Student: What surface of the target does the binder cover?

Tutor: A short strand of Metallosphaera isopentenyl phosphate kinase, with the loops and helices around it. The binder lays its third strand alongside, and its second helix rests nearby. All structures and binding effects here are computed; nothing has been made or measured.

Student: The target is MGKPSRVIKLGGSVITCKSVPYCLDVQVIRQCIGELSSFAEGLVLVHGGGSFGHYEASRSNNVRITLTAASMQELNAYILREMALKGIKAFPLPGRFYSKETIETILDYGHVPVLYGDIKQNGEIVSGDDLTVLVAKEYSLTALFATDVDGVLLGNRVVNEISSPIKLDTLASKSLDITGGMQRKIEKIFQHKVDAVIFNGKKKGNVYNALHGERIGTFIKVRK

The starting minibinder is SMQAAVRAVLEGNGFEVLLIDVRPPSPEYGGRSRVTVKIRNLETRDEYEWLGYAEPDVDVDDYLRAHAISLIRLALVDDPPHADEVVRQLRAL

A model of the two together, with the target as the first chain:
């Protein structure tokens, strides 16, 4: 009970609404939590910021750091409350306080650590992607990334497997859903030398199947 | 009203509107207005429910319209021409 057996990130684009500030996708949140509920033992959950944290972080004002942190706490509280409604013993872990010790302490109490994308006092973003790959690396886990796209797209097709770094700048120009965020995610995965699955977390059954060990969407194979 | 207009567009385009709820600004929500939209696709029976908080300086009708537009793009993600037409109708409100 002191070591995680699974790590999954629910992207901000999965749990929040595109282009609508402070908007939650209630149906998808409940679907994801329902699907992960049978995997709660040994689970580490990470979530992004979307229309909460990323919205505030992208704004220009003198309280940006405070509002970014506050918006992420608000989103995290909503996720924790939904998990509690499903009987899941979840516990918050702000991303800026991530460590092996903090994760293992929460697990030792029989709780699910719920990390979130965060901001440091100096304005530095602690991304949910970084947290996910760091946990996966520490415990030799496959990093599971629930996103709002079916996987990594090359042209109009989902790439089933990537085993070497790919430059994605041309893919961003060809795909509605490929951005610098996807390229950075893949770069972090290779940099930290962890295997990963990138999949559509909004599709019913996908969170469950990924946690069960299926390589849905795009599998990024770094380990031999 | 914007609620009635949004409902009419959605119901005219293959959805059942289960809920459009707009609450006035509240200290409980930091002075924000809570907006909920829940719809069902009549063909697939899939349900979609979004909960948002319109900031105090945002026109709640504009927020509801943007909310519905974004929701339709999700609900019709596999049918872009249909999504574009519903979005066009919502934008015309």
């Amino acid at each position: 009970m002191g070591k995680p057996s699974r790590v999954i990130k629910l992207g901000g684009s999965v749990i929040t609404c595109k282009s609508v500030p402070y908007c939650l996708d209630v149906q998808v949140i409940r679907q994801c939590i329902g699907e992960l509920s049978s995997f709660a033992e040994g689970l580490v959950l990470v979530h992004g910021g979307g229309s909460f944290g990323h919205y505030e972080a992208s704004r220009s004002n003198n309280v940006r750091i405070t509002l970014t942190a506050a918006s992420m706490q608000e989103l995290n509280a909503y996720i924790l409350r939904e998990m509690a409604l499903k009987g899941i013993k979840a516990f918050p872990l702000p991303g800026r306080f991530y460590s092996k010790e903090t994760i293992e302490t929460i697990l030792d109490y029989g709780h699910v650590p719920v990390l979130y994308g965060d901001i440091k006092q100096n304005g530095e973003i602690v991304s949910g992607d970084d947290l996910t790959v760091l946990v996966a690396k520490e415990y030799s886990l496959t990093a599971l990334f629930a996103t709002d796209v079916d996987g990594v797209l090359l042209g109009n097709r989902v790439v089933n497997e990537i085993s070497s770094p790919i430059k994605l700048d041309t893919l961003a120009s060809k795909s509605l859903d490929i951005t610098g965020g996807m390229q950075r995610k893949i770069e972090k995965i290779f940099q930290h030398k962890v295997d990963a699955v990138i999949f559509n977390g909004k599709k019913k059954g996908n969170v469950y199947n990924a946690l069960h060990g299926e390589r849905i969407g795009t599998f990024i194979k770094v380990r031999k | 009203s914007m609620q009635a207009a949004v409902r009419a567009v959605l119901e005219g385009n293959g959805f059942e509107v289960l809920l459009i709820d707009v609450r006035p600004p509240s200290p409980e929500y930091g002075g924000r207005s809570r907006v909920t939209v829940k719809i069902r696709n009549l063909e697939t029976r899939d349900e979609y429910e979004w909960l948002g908080y319109a900031e105090p300086d945002v026109d709640v009708d504009d927020y509801l319209r943007a909310h519905a537009i974004s929701l339709i793009r999700l609900a019709l993600v596999d049918d872009p021409p249909h999504a574009d037409e519903v979005v066009r109708q919502l934008r015309a409100l």

The first step changes binder tyrosine 63 to phenylalanine and leucine 74 to methionine, both in the second helix. Tyr63 lies against target Val20 and hydrogen-bonds to the Pro21 backbone; Leu74 rests on target Lys202. Better binder, worse, or equivalent?

Tutor: A far worse binder, by prediction. Phe63 still meets Val20 but lacks the hydroxyl for that bond, and Met74 only grazes its neighbors. Either could be responsible.

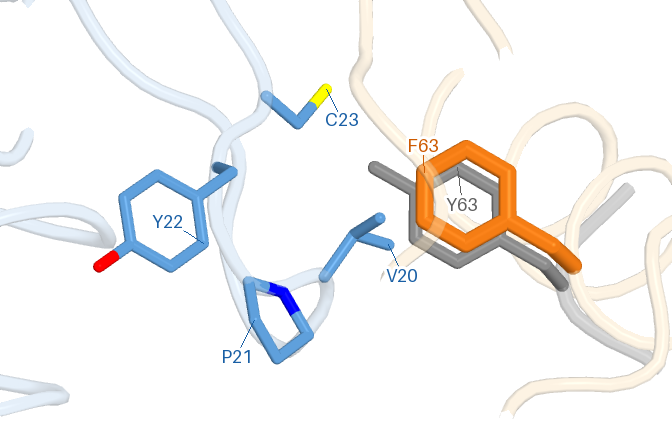
Tyrosine 63 to phenylalanine near target Val20 and Pro21, with the old side chain gray, the new orange and target residues blue. Here and below, any dashes link polar atoms that lie close in one sampled model; only those that persist from model to model count as bonds in the text.

Student: Next, in the third strand, glutamate 47 to aspartate and glutamate 49 to phenylalanine. Glu47 brushes target Gln27. Glu49 pairs backbones with target Val26 and Gln27, leans on Val26 and salt-bridges to Arg30. Affinity-enhancing or reducing?

Tutor: Expected to be strongly reducing, with no reliable bound arrangement. An aromatic ring may suit this polar spot poorly, but the replacements aren't separated.

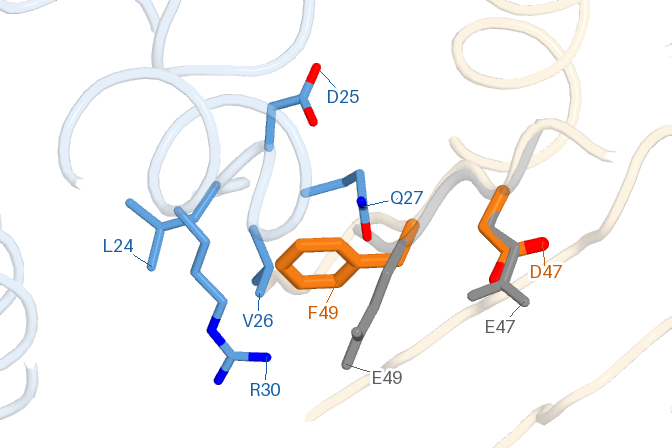
Glutamate 47 to aspartate and glutamate 49 to phenylalanine, overlaid on the earlier pose near target Gln27 and Arg30.

Student: Binder Arg32, in a loop, salt-bridges to target Glu74. Does arginine 32 to tyrosine lose affinity?

Tutor: Yes, much predicted affinity is lost, and the binder's placement becomes uncertain. Neutral tyrosine cannot form that bridge, which probably anchors the loop.

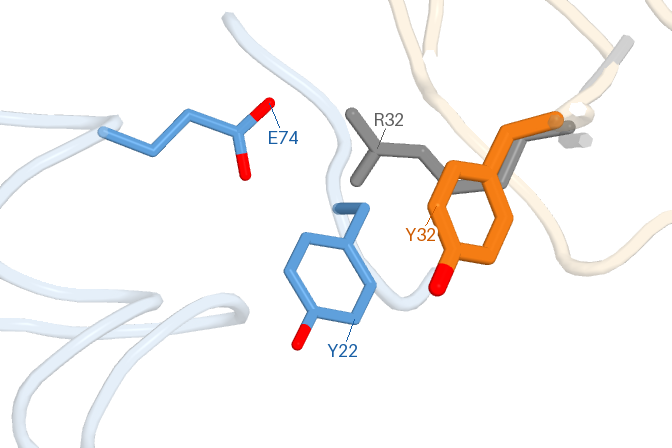
Arginine 32 to tyrosine, overlaid on the earlier pose near target Tyr22 and Glu74.

Student: Binder Val77, also in a loop, has no lasting target contact. What does valine 77 to lysine do to the complex?

Tutor: It is predicted to strengthen it, and this becomes the working design. Lys77 finds no steady partner either, and binder Leu74 eases off target Lys202, so the contacts don't explain the gain.

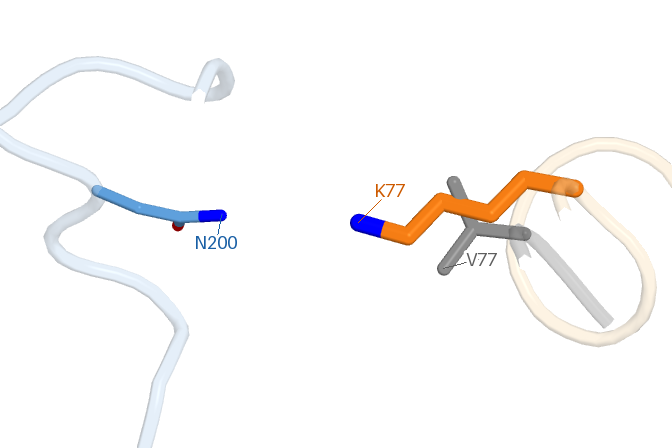
Valine 77 to lysine near target Asn200.

Student: Now tryptophan 50 to leucine with tyrosine 63 to tryptophan. Trp50, in the third strand, covers target Cys17, Cys23 and Asp25, hydrogen-bonding to Asp25. Tyr63 holds target Val20 and Pro21. Is this a downgrade from the working design?

Tutor: Yes, a large predicted downgrade. Both newcomers keep the packing but lose the hydrogen bonds, and binder Ser70 loses its bond to the target Lys18 backbone. The altered shapes may unsettle the helix.

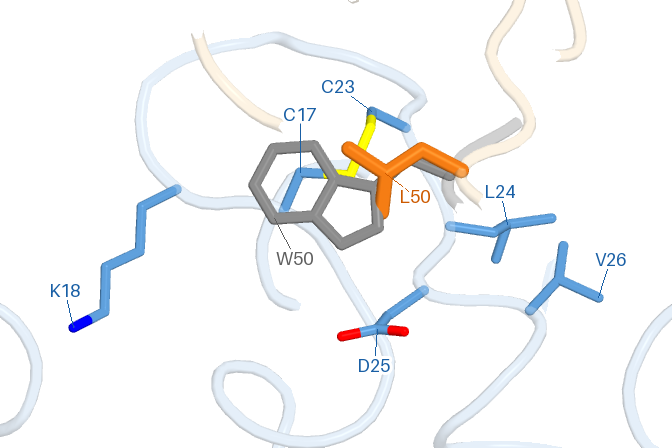
Tryptophan 50 to leucine near target Cys17, Cys23 and Asp25.

Student: Binder Tyr53, in the third strand, pairs backbones with target Tyr22. How would you rate tyrosine 53 to phenylalanine?

Tutor: Equivalent in the prediction, so the working design stands. The pairing survives, and binder Tyr63 adds a bond to the Tyr22 backbone. The hydroxyl at 53 seems dispensable.

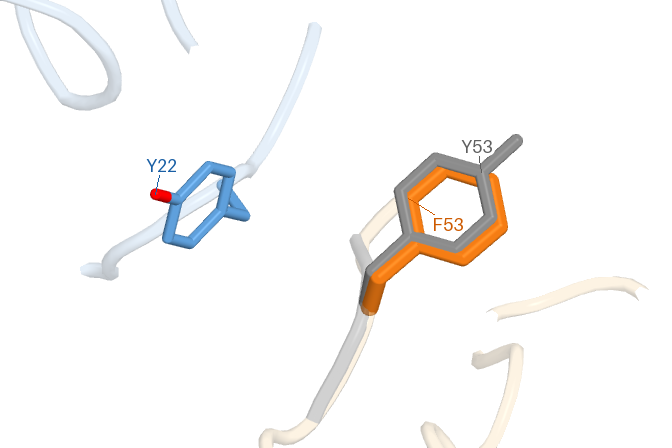
Tyrosine 53 to phenylalanine beside target Tyr22.

Student: Arginine 32 to tyrosine comes up again, now alongside Lys77, with Arg32 still bridging to target Glu74. Enhancing or reducing?

Tutor: Expected to be sharply reducing, again without a dependable pose. Lys77 apparently cannot make up for the missing bridge.

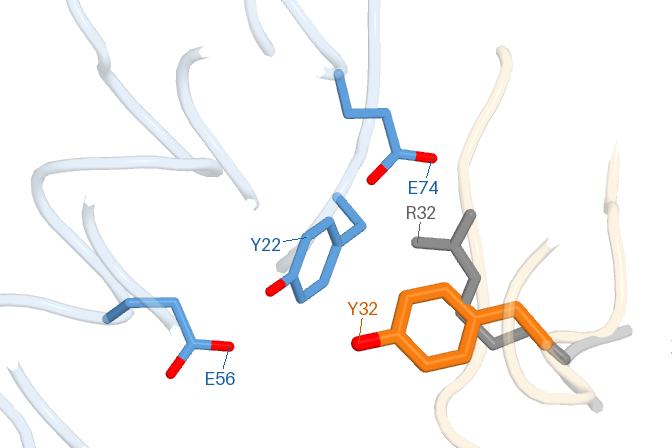
Arginine 32 to tyrosine, overlaid on the earlier pose near target Tyr22, Glu56 and Glu74.

Student: Take glutamate 49 to aspartate with leucine 74 to glutamine. Glu49 engages target Val26, Gln27 and Arg30, while Leu74 now only skims target Asp25 and Lys202. Is affinity lost?

Tutor: No, it gains predicted affinity and becomes the working design. The shorter Asp49 keeps the backbone pairing and Val26 contact but gives up the Arg30 bridge. Gln74 lies against Lys202 and hydrogen-bonds to it, plausibly because an amide complements lysine's charged tip.

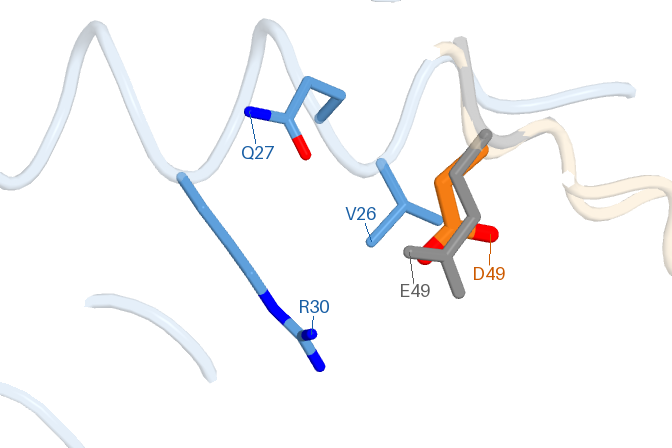
Glutamate 49 to aspartate near target Val26, Gln27 and Arg30.

Student: Then aspartate 49 to lysine and leucine 51 to valine. Asp49 pairs with target Val26 and Gln27, Leu51 with target Leu24, and both touch Val26. What happens to the complex?

Tutor: It weakens greatly in the model, and no convincing pose emerges. Lysine might repel target Arg30, and valine might be too short to reach Val26.

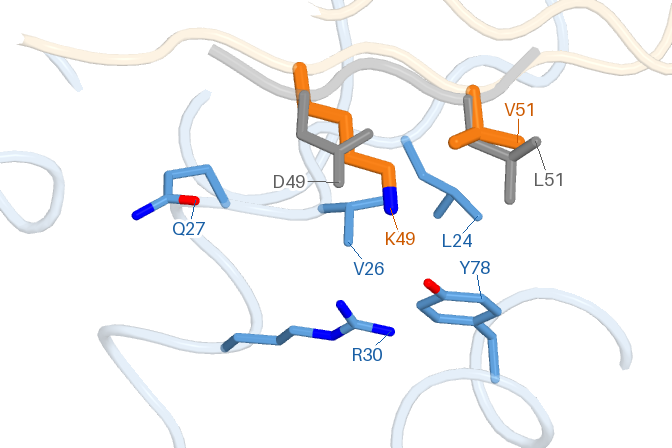
Aspartate 49 to lysine and leucine 51 to valine, overlaid on the earlier pose near target Leu24, Val26 and Arg30.

Student: Is tyrosine 63 to methionine a downgrade, alone? Tyr63 still meets target Val20 and the Pro21 backbone.

Tutor: Yes, a severe predicted downgrade. Met63 hardly reaches Pro21, binder His67 takes over at Val20, and binder Glu55 loses its hold on target Tyr22 and Tyr55. Tyrosine's ring and hydroxyl together seem to position this part of the interface.

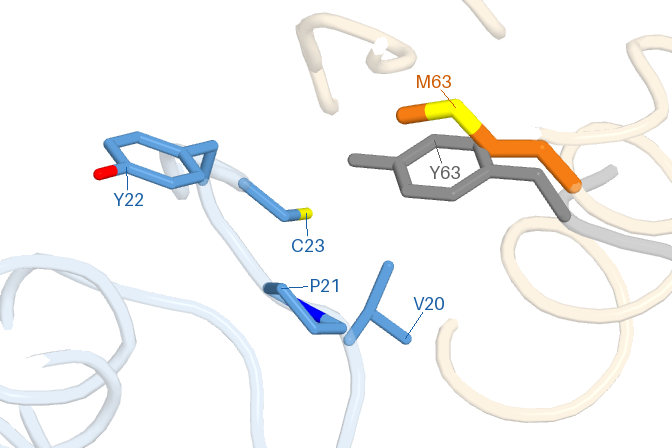
Tyrosine 63 to methionine near target Val20, Pro21 and Tyr22.

Student: Evaluate aspartate 49 to glutamate, where Asp49 pairs with target Val26 and Gln27.

Tutor: Equivalent, as computed, so Asp49 stays. The bridge to target Arg30 returns without noticeable benefit. That suggests the earlier gain came mainly from Gln74.

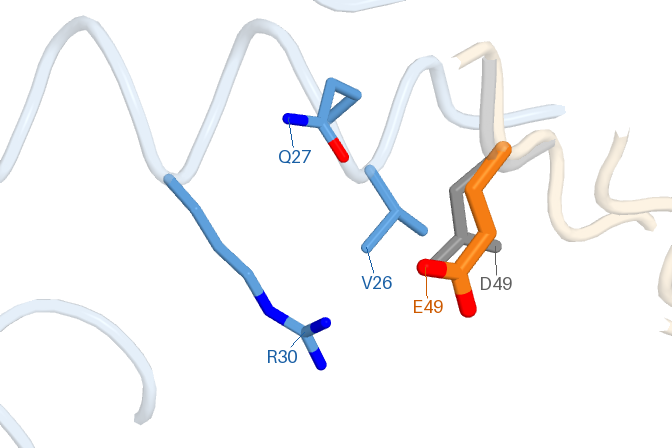
Aspartate 49 to glutamate near target Val26, Gln27 and Arg30.

Student: What about arginine 32 to tryptophan with tyrosine 53 to serine? Arg32 bridges to target Glu74, and Tyr53 pairs with target Tyr22. Enhancing or reducing?

Tutor: Expected to be heavily reducing, with no trustworthy placement. Losing the arginine's charge could suffice, so this says little about serine.

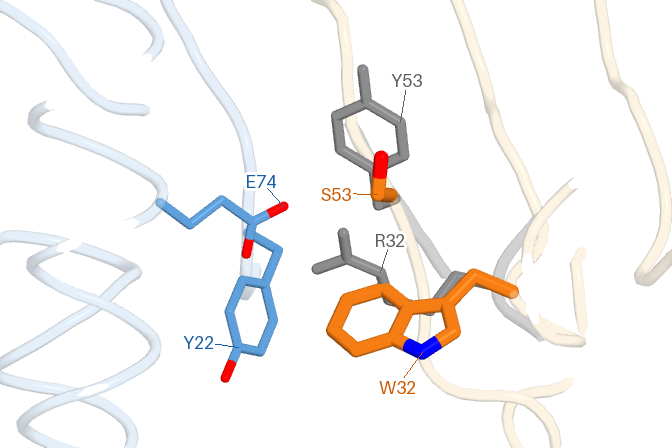
Arginine 32 to tryptophan and tyrosine 53 to serine, overlaid on the earlier pose near target Tyr22 and Glu74.

Student: And arginine 32 to methionine with glutamate 47 to aspartate? The old residues bridge to target Glu74 and brush target Gln27, respectively. Does affinity drop?

Tutor: Yes, predicted affinity falls steeply, and the pose is unresolved. Methionine is long and flexible like arginine but uncharged, which again points to the bridge, though Asp47 may contribute.

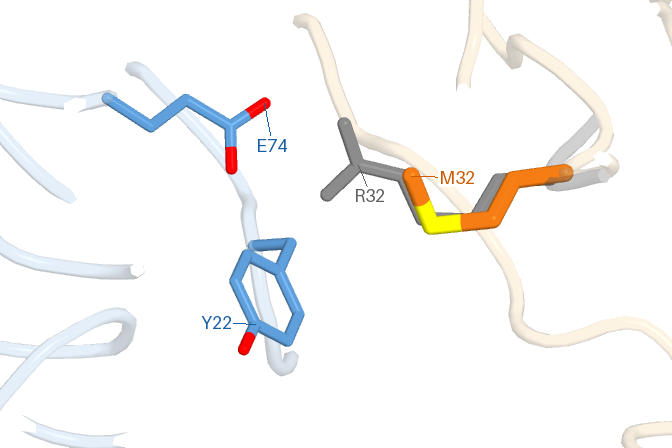
Arginine 32 to methionine, overlaid on the earlier pose near target Tyr22 and Glu74.

Student: Next come threonine 36 to isoleucine and tryptophan 50 to phenylalanine. Thr36, in the second strand, has no stable target contact. Trp50 covers target Cys17, Cys23 and Asp25, bonding to Asp25. What does that do to the complex?

Tutor: It strengthens the modelled complex, giving a new working design. Phe50 covers the same residues without the hydrogen bond, and binder Leu51 now nestles against target Leu24. Ile36 makes no steady target contact but may stabilize the binder's sheet, since isoleucine favors strands. Neither can take sole credit.

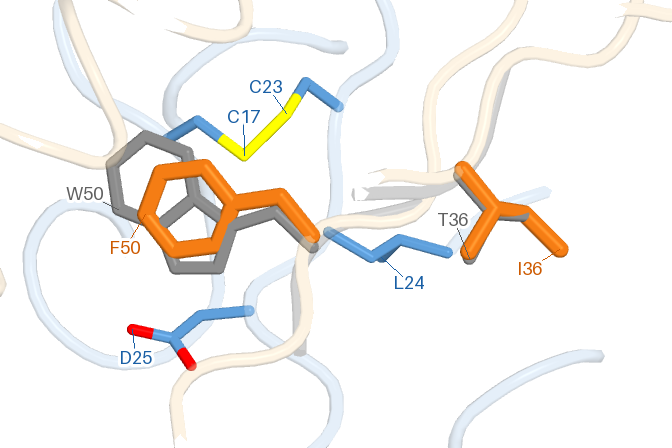
Threonine 36 to isoleucine and tryptophan 50 to phenylalanine, with target Cys17, Cys23, Leu24 and Asp25.

Student: Consider aspartate 49 to glutamate with glutamine 74 to methionine. Asp49 pairs with and touches target Val26; Gln74 bonds to target Lys202. A downgrade?

Tutor: No, essentially a lateral move in the prediction, and it isn't kept. Glu49 regains target Arg30, while Met74 only skims target Asp25 and Lys202. The glutamine's bond therefore seems optional, and Phe63 looks the likelier culprit in the first step.

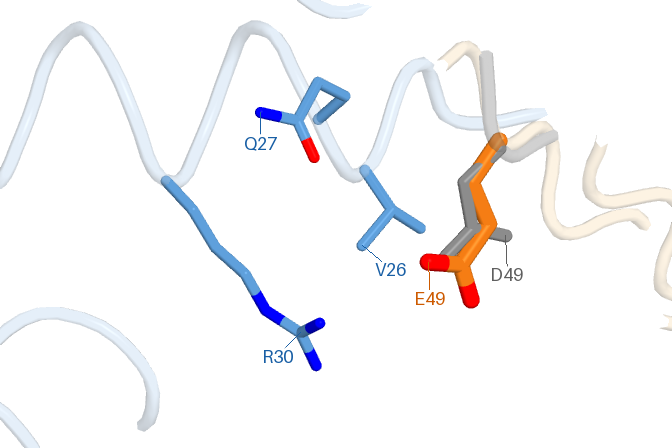
Aspartate 49 to glutamate beside target Val26, Gln27 and Arg30.

Student: Evaluate glycine 52 to glutamine with serine 70 to tryptophan. Gly52, in the third strand, lightly touches target Tyr22 and Cys23. Ser70, in the second helix, bonds to the target Lys18 backbone.

Tutor: A much worse binder, by prediction. Gln52 reaches target Val20, Pro21 and Cys23, and Trp70 keeps the Lys18 bond while adding Cys17 and Val20. But binder Leu51, Glu55 and Tyr63 all lose packing, so the added bulk probably displaces better contacts.

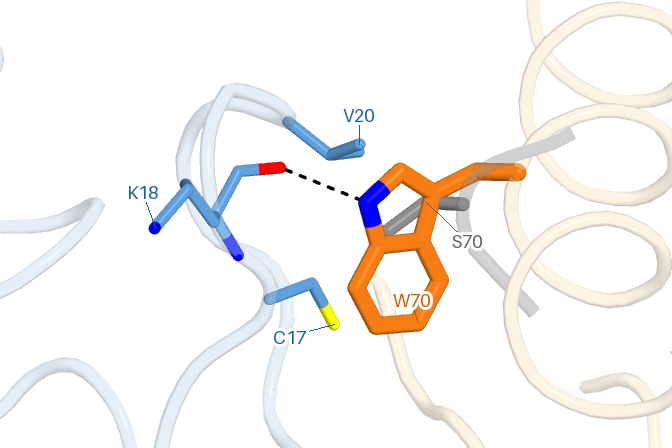
Serine 70 to tryptophan near target Cys17, Lys18 and Val20.

Student: And aspartate 49 to leucine with serine 70 to asparagine? Asp49 sits against target Val26, and Ser70 bonds to target Lys18. Enhancing or reducing?

Tutor: Expected to be strongly reducing. Both retain those contacts, and Asn70 adds target Cys17 and Val20, but binder Gln74 no longer rests on target Lys202. Crowding at 70 or losing the acid at 49 could be responsible; the contacts don't settle it.

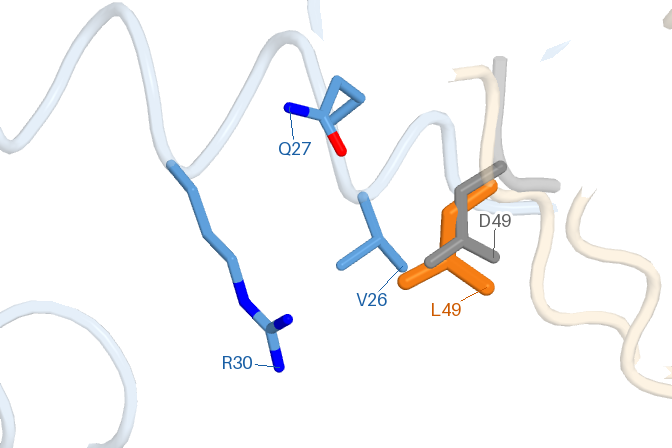
Aspartate 49 to leucine near target Val26, Gln27 and Arg30.

Student: Which design comes out best overall?

Tutor: The one carrying Ile36, Asp49, Phe50, Gln74 and Lys77. It is predicted to bind far better than the start, with a confidently modelled interface. Its sequence is SMQAAVRAVLEGNGFEVLLIDVRPPSPEYGGRSRVIVKIRNLETRDEYDFLGYAEPDVDVDDYLRAHAISLIRQALKDDPPHADEVVRQLRAL

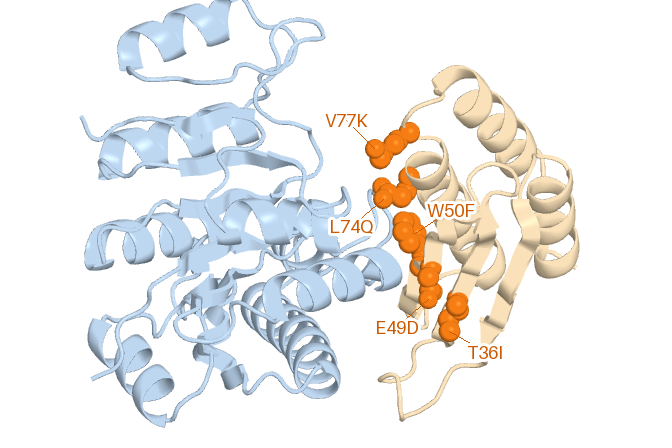
The final complex, with the target pale blue, the binder pale orange and side chains that differ from the start as orange spheres.

Student: So what does this target want from a binder?

Tutor: The predictions favor a strand whose positions 49, 51 and 53 pair backbones with target Val26, Leu24 and Tyr22. Along it, they favor either acid at 49, an aromatic ring at 50 over target Cys17 and Cys23, and leucine at 51 against target Leu24, Val26 and Tyr78. Tyrosine or phenylalanine serves at 53.

Around the strand, they favor Arg32 facing target Glu74, and Tyr63 on target Val20 and Pro21. Glutamine suits 74 beside target Lys202, though methionine seems tolerated. Binder Glu55, never varied, bonds to target Tyr55 and Arg59. The predictions argue against removing the charge at 32 or the tyrosine at 63. Less firmly, because those replacements came in pairs, they disfavor nonacidic residues at 49 and added bulk at 52 or 70.